The surface covered by the binder was a patch of strands and loops, edged by a helix, on Si:ch1073-204b8.1, a protein from Percomorphaceae fishes. Three tyrosines and an isoleucine gave it a largely nonpolar middle, with two acidic side chains on one flank and an arginine on the other. The binder was a helical miniprotein of 77 residues. Computation, not experiment, supplied every structure and every verdict on whether a change strengthened binding, weakened it or left it alone.

Target sequence, possibly one domain of the protein: FWKEKYYLTYFLFPLSVVQAWSVLCAGHHNRVRACDAYGCNGLYKAVDLVCDDYSIINTPFSGSLAGPVSRKDPAGYQFDGVKLLSDVHCVKIFNIRPYRYSGPVTQGEALGYLLPLQEQFPGITSHLELQMCDGTDPSPFI

Starting binder sequence: PEDFEAMRKLFEQVQNSTDKDEIISLLTQILNAAKDRELKKLVAKLIPVYLDYGFKNKEKIKETEEKILKLMDELEQ

Here is the predicted structure of the unmutated complex.
């Protein structure tokens, strides 16, 4: 690594790296869900980020929306969302109503809103669920 | 506290707009400003009506808008 190149990159990139995955839930920094009556974070190779019902969900990085995603928990409840990918990352974001399912999006753009978890699960800590498409841990990027 | 005057001004712009993308942006701003859970729910219900049907579902648009305006009046009292 060339030291002058690293020095300039250091001063120019710290905000860029943070910006790639900053603030998914409008109004606060990313906060990982703690344990509640319905479980704890990380059960399905995902990160649960605290987010109030109906909050706006921001686009974590610029890229393209790649269609709807869906999963069921062991009890059979369905959780819907959207896939987002760029040249370097691919994520699925669950428990949201996206405004679109395809096309380009820009970091910080309003992606949609959180679906009301507390209507189905009284006492749950409302959250979105973030997964890497390859099943690796997203925690380093939050 | 909620700013009902600001939300009403935004909602007036929704009602006067003929641009779906503008309406979604305005409804997003209203949803961010609202604090009452039932108000958030009604505004959130209106968003997919515009996303999925544009202006075609006039009865649902009218019904939901009337409920929103009534609830804002009730909450401000």
């Amino acid at each position: 690594f060339w030291k002058e190149k690293y020095y300039l990159t250091y001063f120019l990139f710290p905000l860029s790296v943070v910006q790639a995955w900053s603030v998914l839930c409008a109004g606060h920094h990313n906060r990982v869900r703690a344990c509640d009556a319905y479980g704890c974070n990380g059960l399905y190779k995902a990160v649960d980020l605290v987010c109030d019902d109906y909050s706006i969900i921001n686009t974590p990085f610029s890229g393209s929306l790649a269609g709807p995603v869906s999963r069921k928990d062991p009890a059979g409840y369905q959780f819907d969302g959207v896939k987002l990918l760029s040249d370097v990352h691919c994520v699925k974001i669950f428990n949201i109503r996206p405004y679109r399912y395809s096309g380009p999006v820009t970091q910080g753009e309003a992606l949609g809103y959180l679906l009301p978890l507390q209507e189905q699960f009284p006492g749950i800590t409302s959250h979105l669920e973030l997964q890497m498409c390859d099943g690796t841990d997203p925690s380093p990027f939050i | 506290p909620e700013d009902f005057e600001a939300m009403r001004k935004l909602f007036e712009q929704v009602q006067n707009s003929t641009d779906k993308d503008e309406i979604i942006s305005l409804l997003t701003q209203i949803l961010n400003a609202a604090k009452d859970r039932e108000l958030k729910k009604l505004v959130a219900k209106l968003i997919p009506v515009y996303l999925d049907y544009g202006f075609k579902n006039k009865e649902k648009i009218k019904e939901t808008e009337e409920k929103i305006l009534k609830l804002m009046d009730e909450l401000e009292q």

From the binder's second helix, Ile24, Thr28, Leu31 and Asn32 lay across the target's Tyr54, Ile56, Tyr99 and Tyr113. From its third, Lys40, Lys41, Ala44, Ile47 and Leu51 lined the same tyrosines. Salt bridges joined the binder's Arg37, Lys41 and Asp52 to the target's Asp53, Glu119 and Arg97, respectively. Each variant was built from, and compared with, the best design up to that point, called the template. All changes were made in the binder.

Lys41→Asn + Asp52→Glu made the modelled interaction much weaker, and no reliable bound arrangement emerged. Lys41 had rested on the target's Tyr54 while pairing with Glu119, a double role for which the short, neutral asparagine was poorly equipped. Glutamate kept the charge that Asp52 had offered the target's Arg97 but added length. Either change could have been responsible.

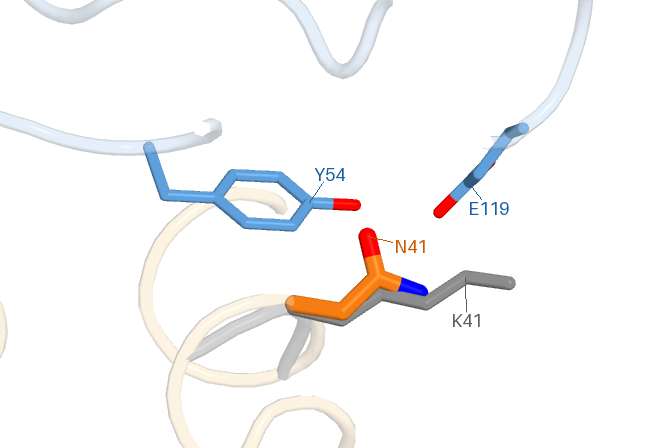
Lys41→Asn beside the target's Tyr54 and Glu119, superposed on the template's pose, with the old side chain gray, the new one orange and target residues blue. These views use one predicted model apiece and draw its polar contacts as dashes; only those that persist from model to model count as bonds in the text.

With Lys41→Phe + Ile47→Trp, the predicted interaction weakened sharply and the binder's placement became uncertain. Phenylalanine could in principle stack on the target's Tyr54, but it had no charge for Glu119. Tryptophan may also have been too broad for the space Ile47 had occupied against the target's Tyr99 and Tyr113.

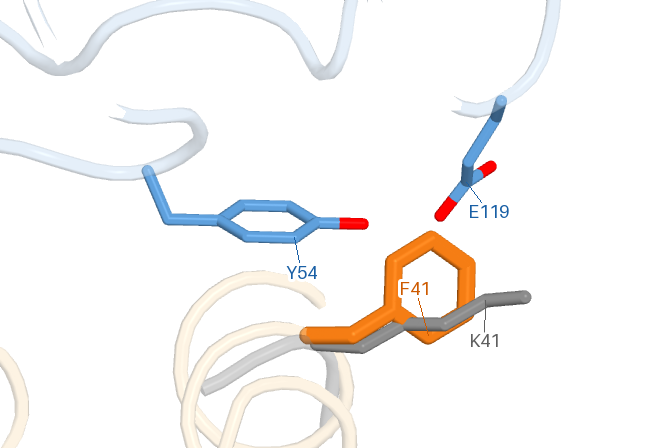
Lys41→Phe, overlaid on the template's pose, with the target's Tyr54 and Glu119.

Ala44→Ile + Leu51→Tyr gave a far weaker modelled interaction, without a dependable pose. Ala44 had fitted against the target's Tyr54 and Tyr113, and Leu51 against Tyr99. Both replacements were larger, and where a helix lies close to aromatic rings, extra bulk can prise the surfaces apart. The starting design remained the template.

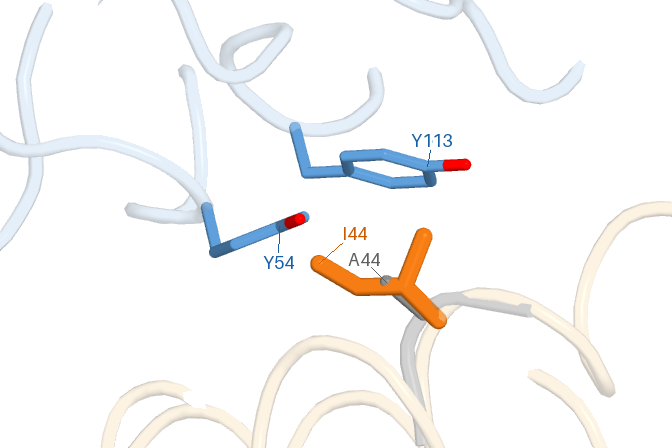
Ala44→Ile near the target's Tyr54 and Tyr113, placed in the template's pose.

Phe11→Leu + Arg37→Phe made the modelled interaction stronger. Position 37 gave up its salt bridge to the target's Asp53, and the new ring packed against Asp53, Tyr54 and Glu119. This broader contact plausibly outweighed the loss of an ion pair that had to compete with water, even though the binder's Glu38 now sat near the like charge of Glu119. Position 11 had no persistent target contact before or after, but an indirect contribution could not be excluded. The variant became the template.

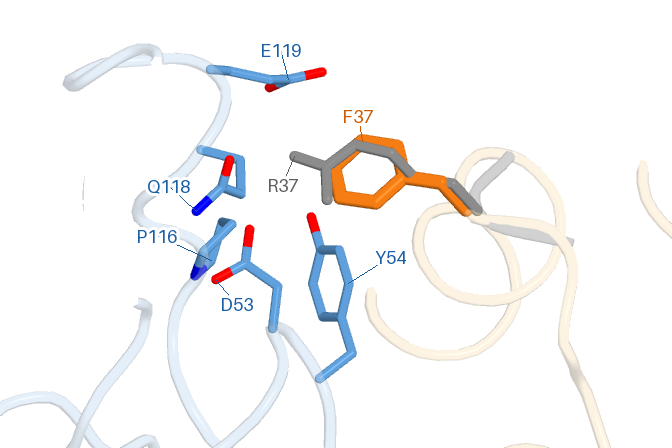
Arg37→Phe among the target's Asp53, Tyr54, Pro116, Gln118 and Glu119.

After Phe37→Trp + Lys41→Trp, the computed interaction was much weaker and the complex poorly defined. The two positions lay one helical turn apart, and both had touched the target's Tyr54 and Glu119. Two indole rings probably crowded this corner, and the salt bridge from Lys41 was no longer possible.

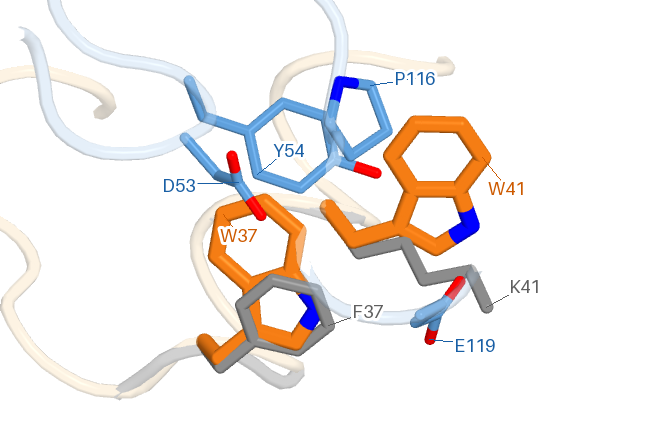
Phe37→Trp + Lys41→Trp, superposed on the template's pose, with the target's Asp53, Tyr54, Pro116 and Glu119.

Pro48→Val + Leu51→Tyr greatly weakened the modelled interaction, leaving no trustworthy pose. Pro48 had only grazed the target's Arg97 and Tyr113, so it had little direct contact to lose. Tyrosine at 51 had now featured in two unfavorable pairs, suggesting that it fitted the target's Tyr99 less well than leucine, although it was never tested alone.

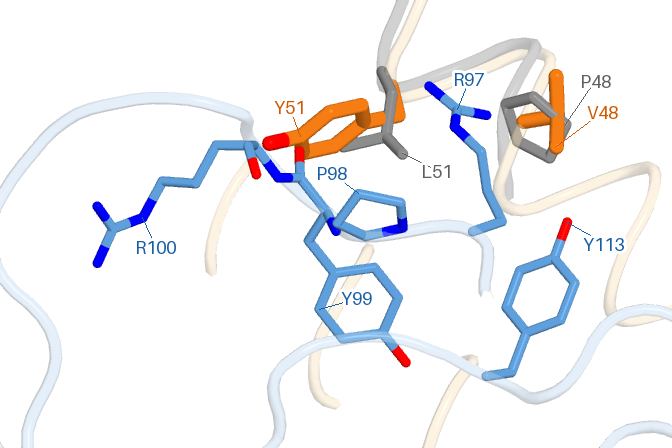
Pro48→Val + Leu51→Tyr in the template's pose, near the target's Arg97, Tyr99 and Tyr113.

For Phe37→Leu + Asp52→Asn, the prediction was a far weaker interaction with no settled binding geometry. Leucine lacked the flat ring that had lain against the target's Asp53, Tyr54 and Glu119. Asparagine preserved the shape of Asp52 but not its attraction to the charge of the target's Arg97. Both flanks may thus have been loosened at once.

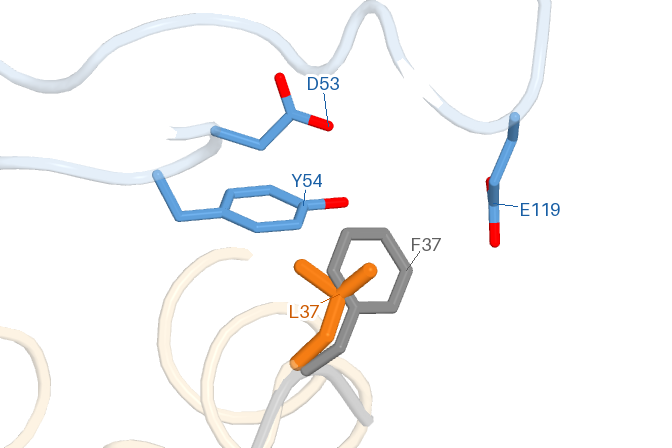
Phe37→Leu, overlaid on the template's pose, beside the target's Asp53, Tyr54 and Glu119.

Lys40→Arg + Leu51→Met left the modelled interaction much weaker and the binding mode unresolved. Lys40 had packed on the target's Tyr54, and Leu51 on Tyr99. Both changes were conservative, keeping positive charge at one site and nonpolar character at the other, and the earlier contacts did not explain so large an effect.

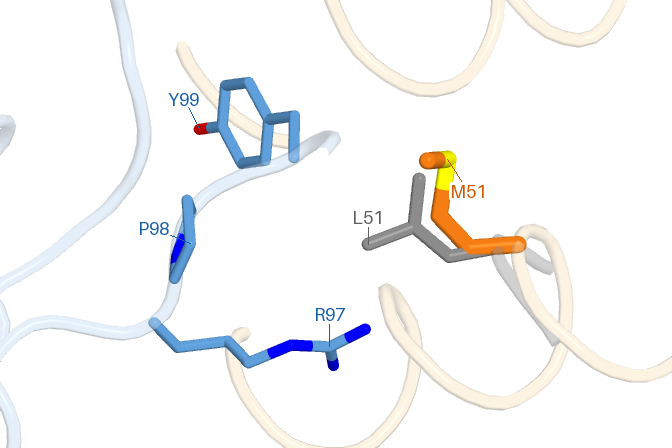
Leu51→Met near the target's Arg97, Pro98 and Tyr99, placed in the template's pose.

Leu31→Glu + Glu38→Asn weakened the computed interaction severely, and the binder could not be placed reliably. Asparagine removed a negative charge from the neighborhood of the target's Glu119, which should have been helpful in itself. Glutamate, however, put a charge where Leu31 had nestled against the target's Ile56 and Tyr113. Stripping water from a carboxylate in such surroundings is costly, making this the likelier cause.

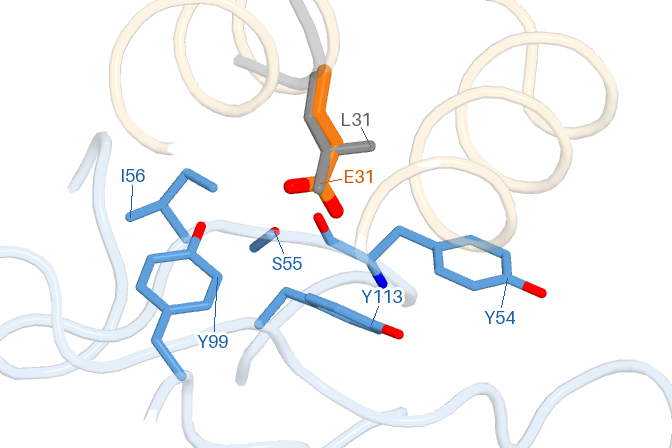
Leu31→Glu, superposed on the template's pose, with the target's Tyr54, Ile56, Tyr99 and Tyr113.

With Phe37→Tyr + Glu66→Asp, the modelled interaction grew stronger. Tyrosine retained the ring's packing against the target's Asp53, Tyr54 and Glu119 and added hydrogen bonds to both acidic residues. The close approach of the binder's Glu38 to Glu119 also disappeared. A ring tipped with a hydroxyl seemed well matched to a site that was both aromatic and acidic. Position 66, in the fourth helix, made no steady target contact in either form, though its share was not separated. Both changes were carried forward.

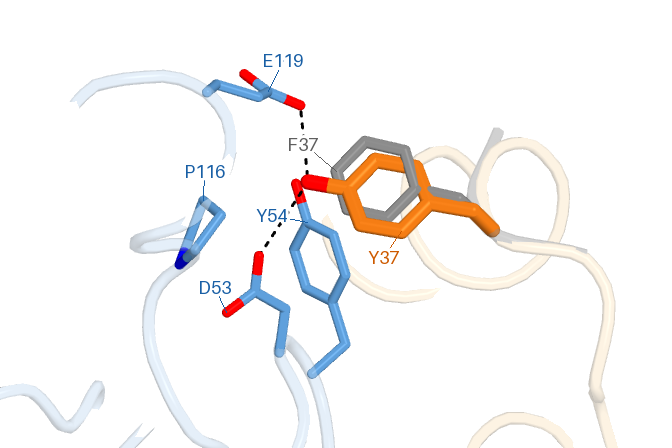
Phe37→Tyr with the target's Asp53, Tyr54, Pro116 and Glu119.

Lys41→Trp + Pro48→Trp produced a much weaker predicted interaction and no credible docked arrangement. Once more, position 41 lost the charge that had paired with the target's Glu119. At 48, a large ring system replaced a compact residue lying just within reach of the target's Arg97 and Tyr113, and may have overfilled the gap.

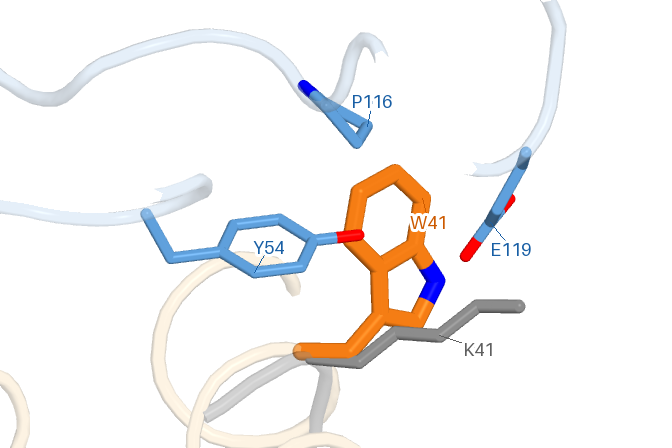
Lys41→Trp in the template's pose, beside the target's Tyr54, Pro116 and Glu119.

Under Ile47→Tyr + Leu51→Ala, the modelled interaction became far weaker and the pose doubtful. Ile47 and Leu51 had together covered the target's Tyr99, with Ile47 also reaching Tyr113. Enlarging one and trimming the other apparently failed to rebuild that surface, as side-chain volume is seldom interchangeable between turns of a helix.

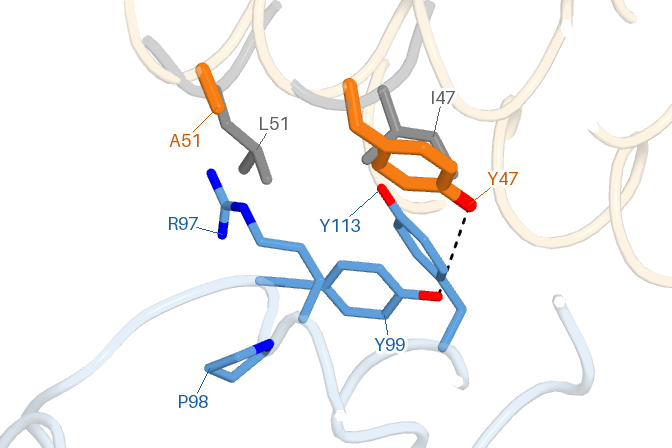
Ile47→Tyr + Leu51→Ala with the target's Arg97, Pro98, Tyr99 and Tyr113.

Lys40→Pro + Ala44→Gly drastically weakened the modelled interaction, and no well-defined complex was found. Both original residues had packed on the target's Tyr54, and Ala44 had also met Tyr113 through packing and a backbone hydrogen bond. Besides altering these contacts, the changes probably unsettled the third helix, since proline lacks a backbone hydrogen-bond donor and glycine favors disorder.

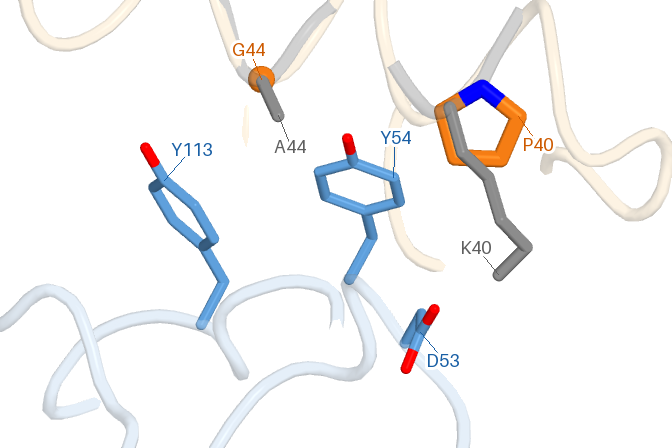
Lys40→Pro + Ala44→Gly, overlaid on the template's pose, near the target's Asp53, Tyr54 and Tyr113.

Thr28→Ser + Leu51→Ala made the computed interaction weaker. Serine kept the hydrogen bond to the target's Tyr99 and packed against it, but lacked threonine's methyl group and no longer met Ile56. Alanine merely brushed the target's Arg97 and Tyr99. Farther away, the binder's Tyr37 lost its hydrogen bond to Asp53 and its packing on Asp53 and Glu119, hinting that the binder had shifted. Because a pose survived with Ala51 here, Tyr47 had probably contributed to the larger loss in the earlier pairing. The template was unchanged.

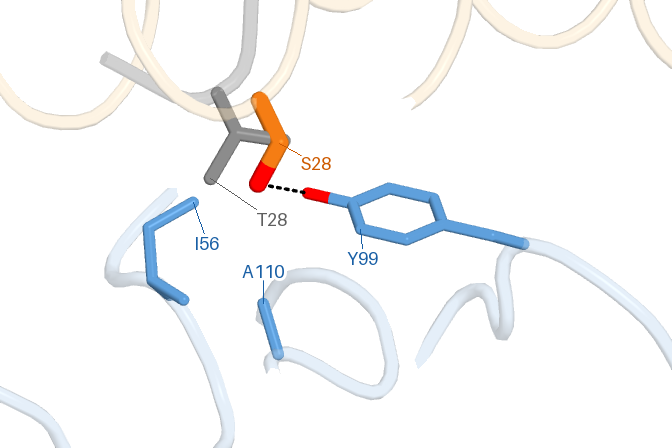
Thr28→Ser beside the target's Ile56, Tyr99 and Ala110.

The pair Leu31→Phe + Lys41→Ser yielded a much weaker modelled interaction with no secure placement. Phenylalanine stayed nonpolar but may have been too large and rigid for leucine's seat against the target's Ile56 and Tyr113. Serine offered neither lysine's long chain for the target's Tyr54 nor its charge for Glu119.

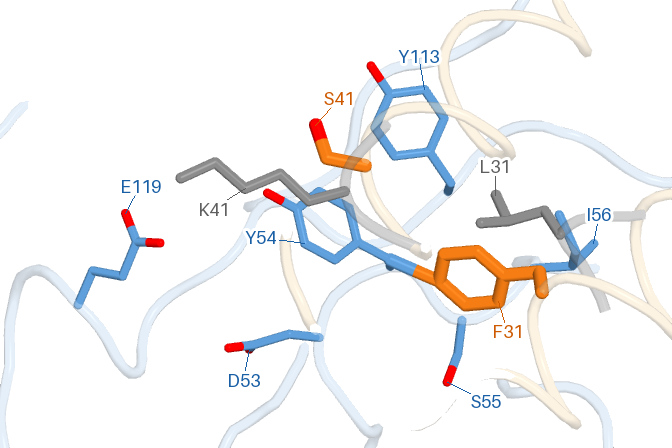
Leu31→Phe + Lys41→Ser with the target's Tyr54, Ile56, Tyr113 and Glu119.

Lys45→Gln + Pro48→Asp strengthened the modelled interaction. Where proline had made only glancing contact, aspartate formed a salt bridge with the target's Arg97 and both packed against and hydrogen-bonded to Tyr113. The binder's Leu51 gained contact with Arg97, while Ile47 lost its packing on Tyr113 and Ala44 its backbone hydrogen bond to it. A short acid seemed to suit this polar spot, and removing proline may have eased the helix. Position 45 had no lasting target contact, but its loss of positive charge could also have mattered. This variant became the template.

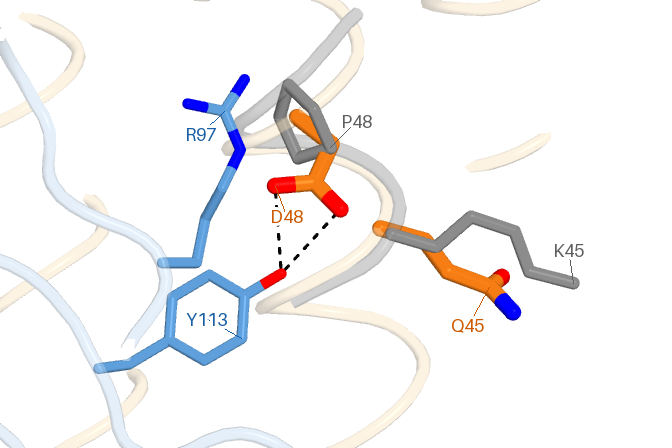
Lys45→Gln + Pro48→Asp with the target's Arg97 and Tyr113.

With Thr28→Ile + Leu51→Lys, the predicted interaction turned far weaker. Isoleucine packed on the target's Tyr99 and Ala110 but lost threonine's hydrogen bond to Tyr99 and its contact with Ile56. Lysine still lay against Tyr99, yet brought a positive charge close to the target's Arg97, where repulsion was likely. The binder's Ile24 also parted from Tyr99, and Tyr37 lost its hydrogen bond to Asp53.

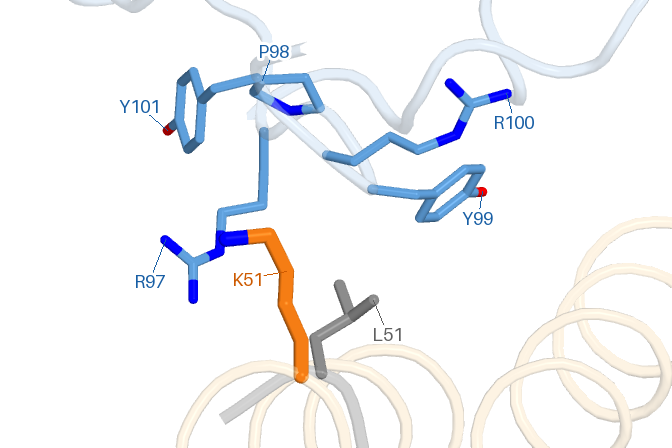
Leu51→Lys near the target's Arg97, Pro98, Tyr99 and Arg100.

Leu31→Phe + Ala44→Gly made the modelled interaction much weaker, with no convincing pose. Leu31 had touched the target's Tyr54, Ile56 and Tyr113, and Ala44 the same two tyrosines. A larger ring at 31 apparently could not make up for the missing methyl group and reduced helical stiffness at 44, and may itself have clashed.

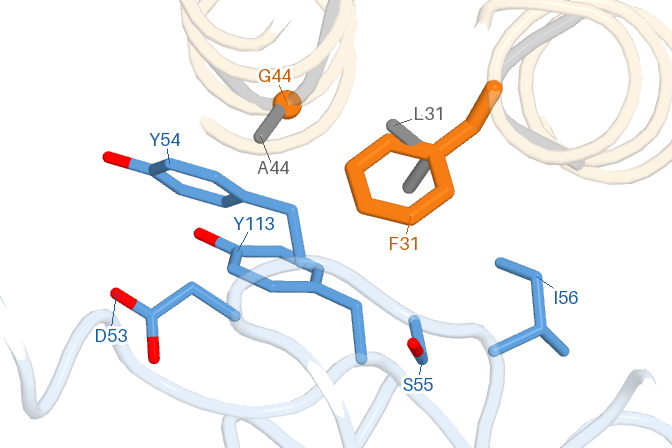
Leu31→Phe + Ala44→Gly, superposed on the template's pose, with the target's Tyr54, Ile56 and Tyr113.

The best design overall was the template that came from Lys45→Gln + Pro48→Asp. Relative to the start it carried Phe11→Leu + Arg37→Tyr + Lys45→Gln + Pro48→Asp + Glu66→Asp. Its modelled interaction was far stronger, and its interface was predicted with confidence.

Final binder sequence: PEDFEAMRKLLEQVQNSTDKDEIISLLTQILNAAKDYELKKLVAQLIDVYLDYGFKNKEKIKETEDKILKLMDELEQ

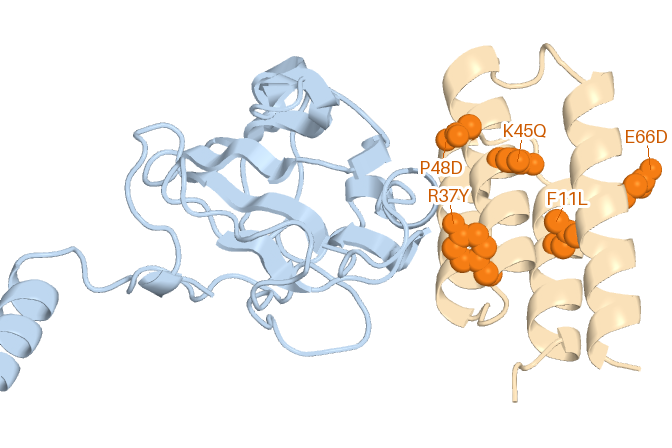
The whole final complex, with the target pale blue, the binder pale orange and side chains that differ from the start as orange spheres.

Since changes came in pairs, preferences at single positions remained inferences. In the middle of the patch, the predictions favored closely fitting aliphatic side chains: Leu31 and the small Ala44 against the target's Tyr54 and Tyr113, and Ile47 and Leu51 against Tyr99. Thr28 added both packing on the target's Ile56 and a hydroxyl for Tyr99, supported by the binder's untested Ile24 and Asn32. On the acidic flank, they favored tyrosine at 37, packing and hydrogen-bonding to the target's Asp53 and Glu119, with Lys40 and Lys41 lying along Tyr54 and Lys41 pairing with Glu119. On the opposite flank, they favored aspartates at 48 and 52, facing the target's Arg97.

The predictions disfavored variants that brought bulky residues into the middle, cut back its packing, placed a charge at 31 or a positive one beside the target's Arg97, or introduced proline or glycine into the third helix. Every variant that replaced Lys41, Leu51 or Asp52 also had a weaker modelled interaction. The favored binder kept its snug nonpolar center and met each charged edge with a complementary polar group.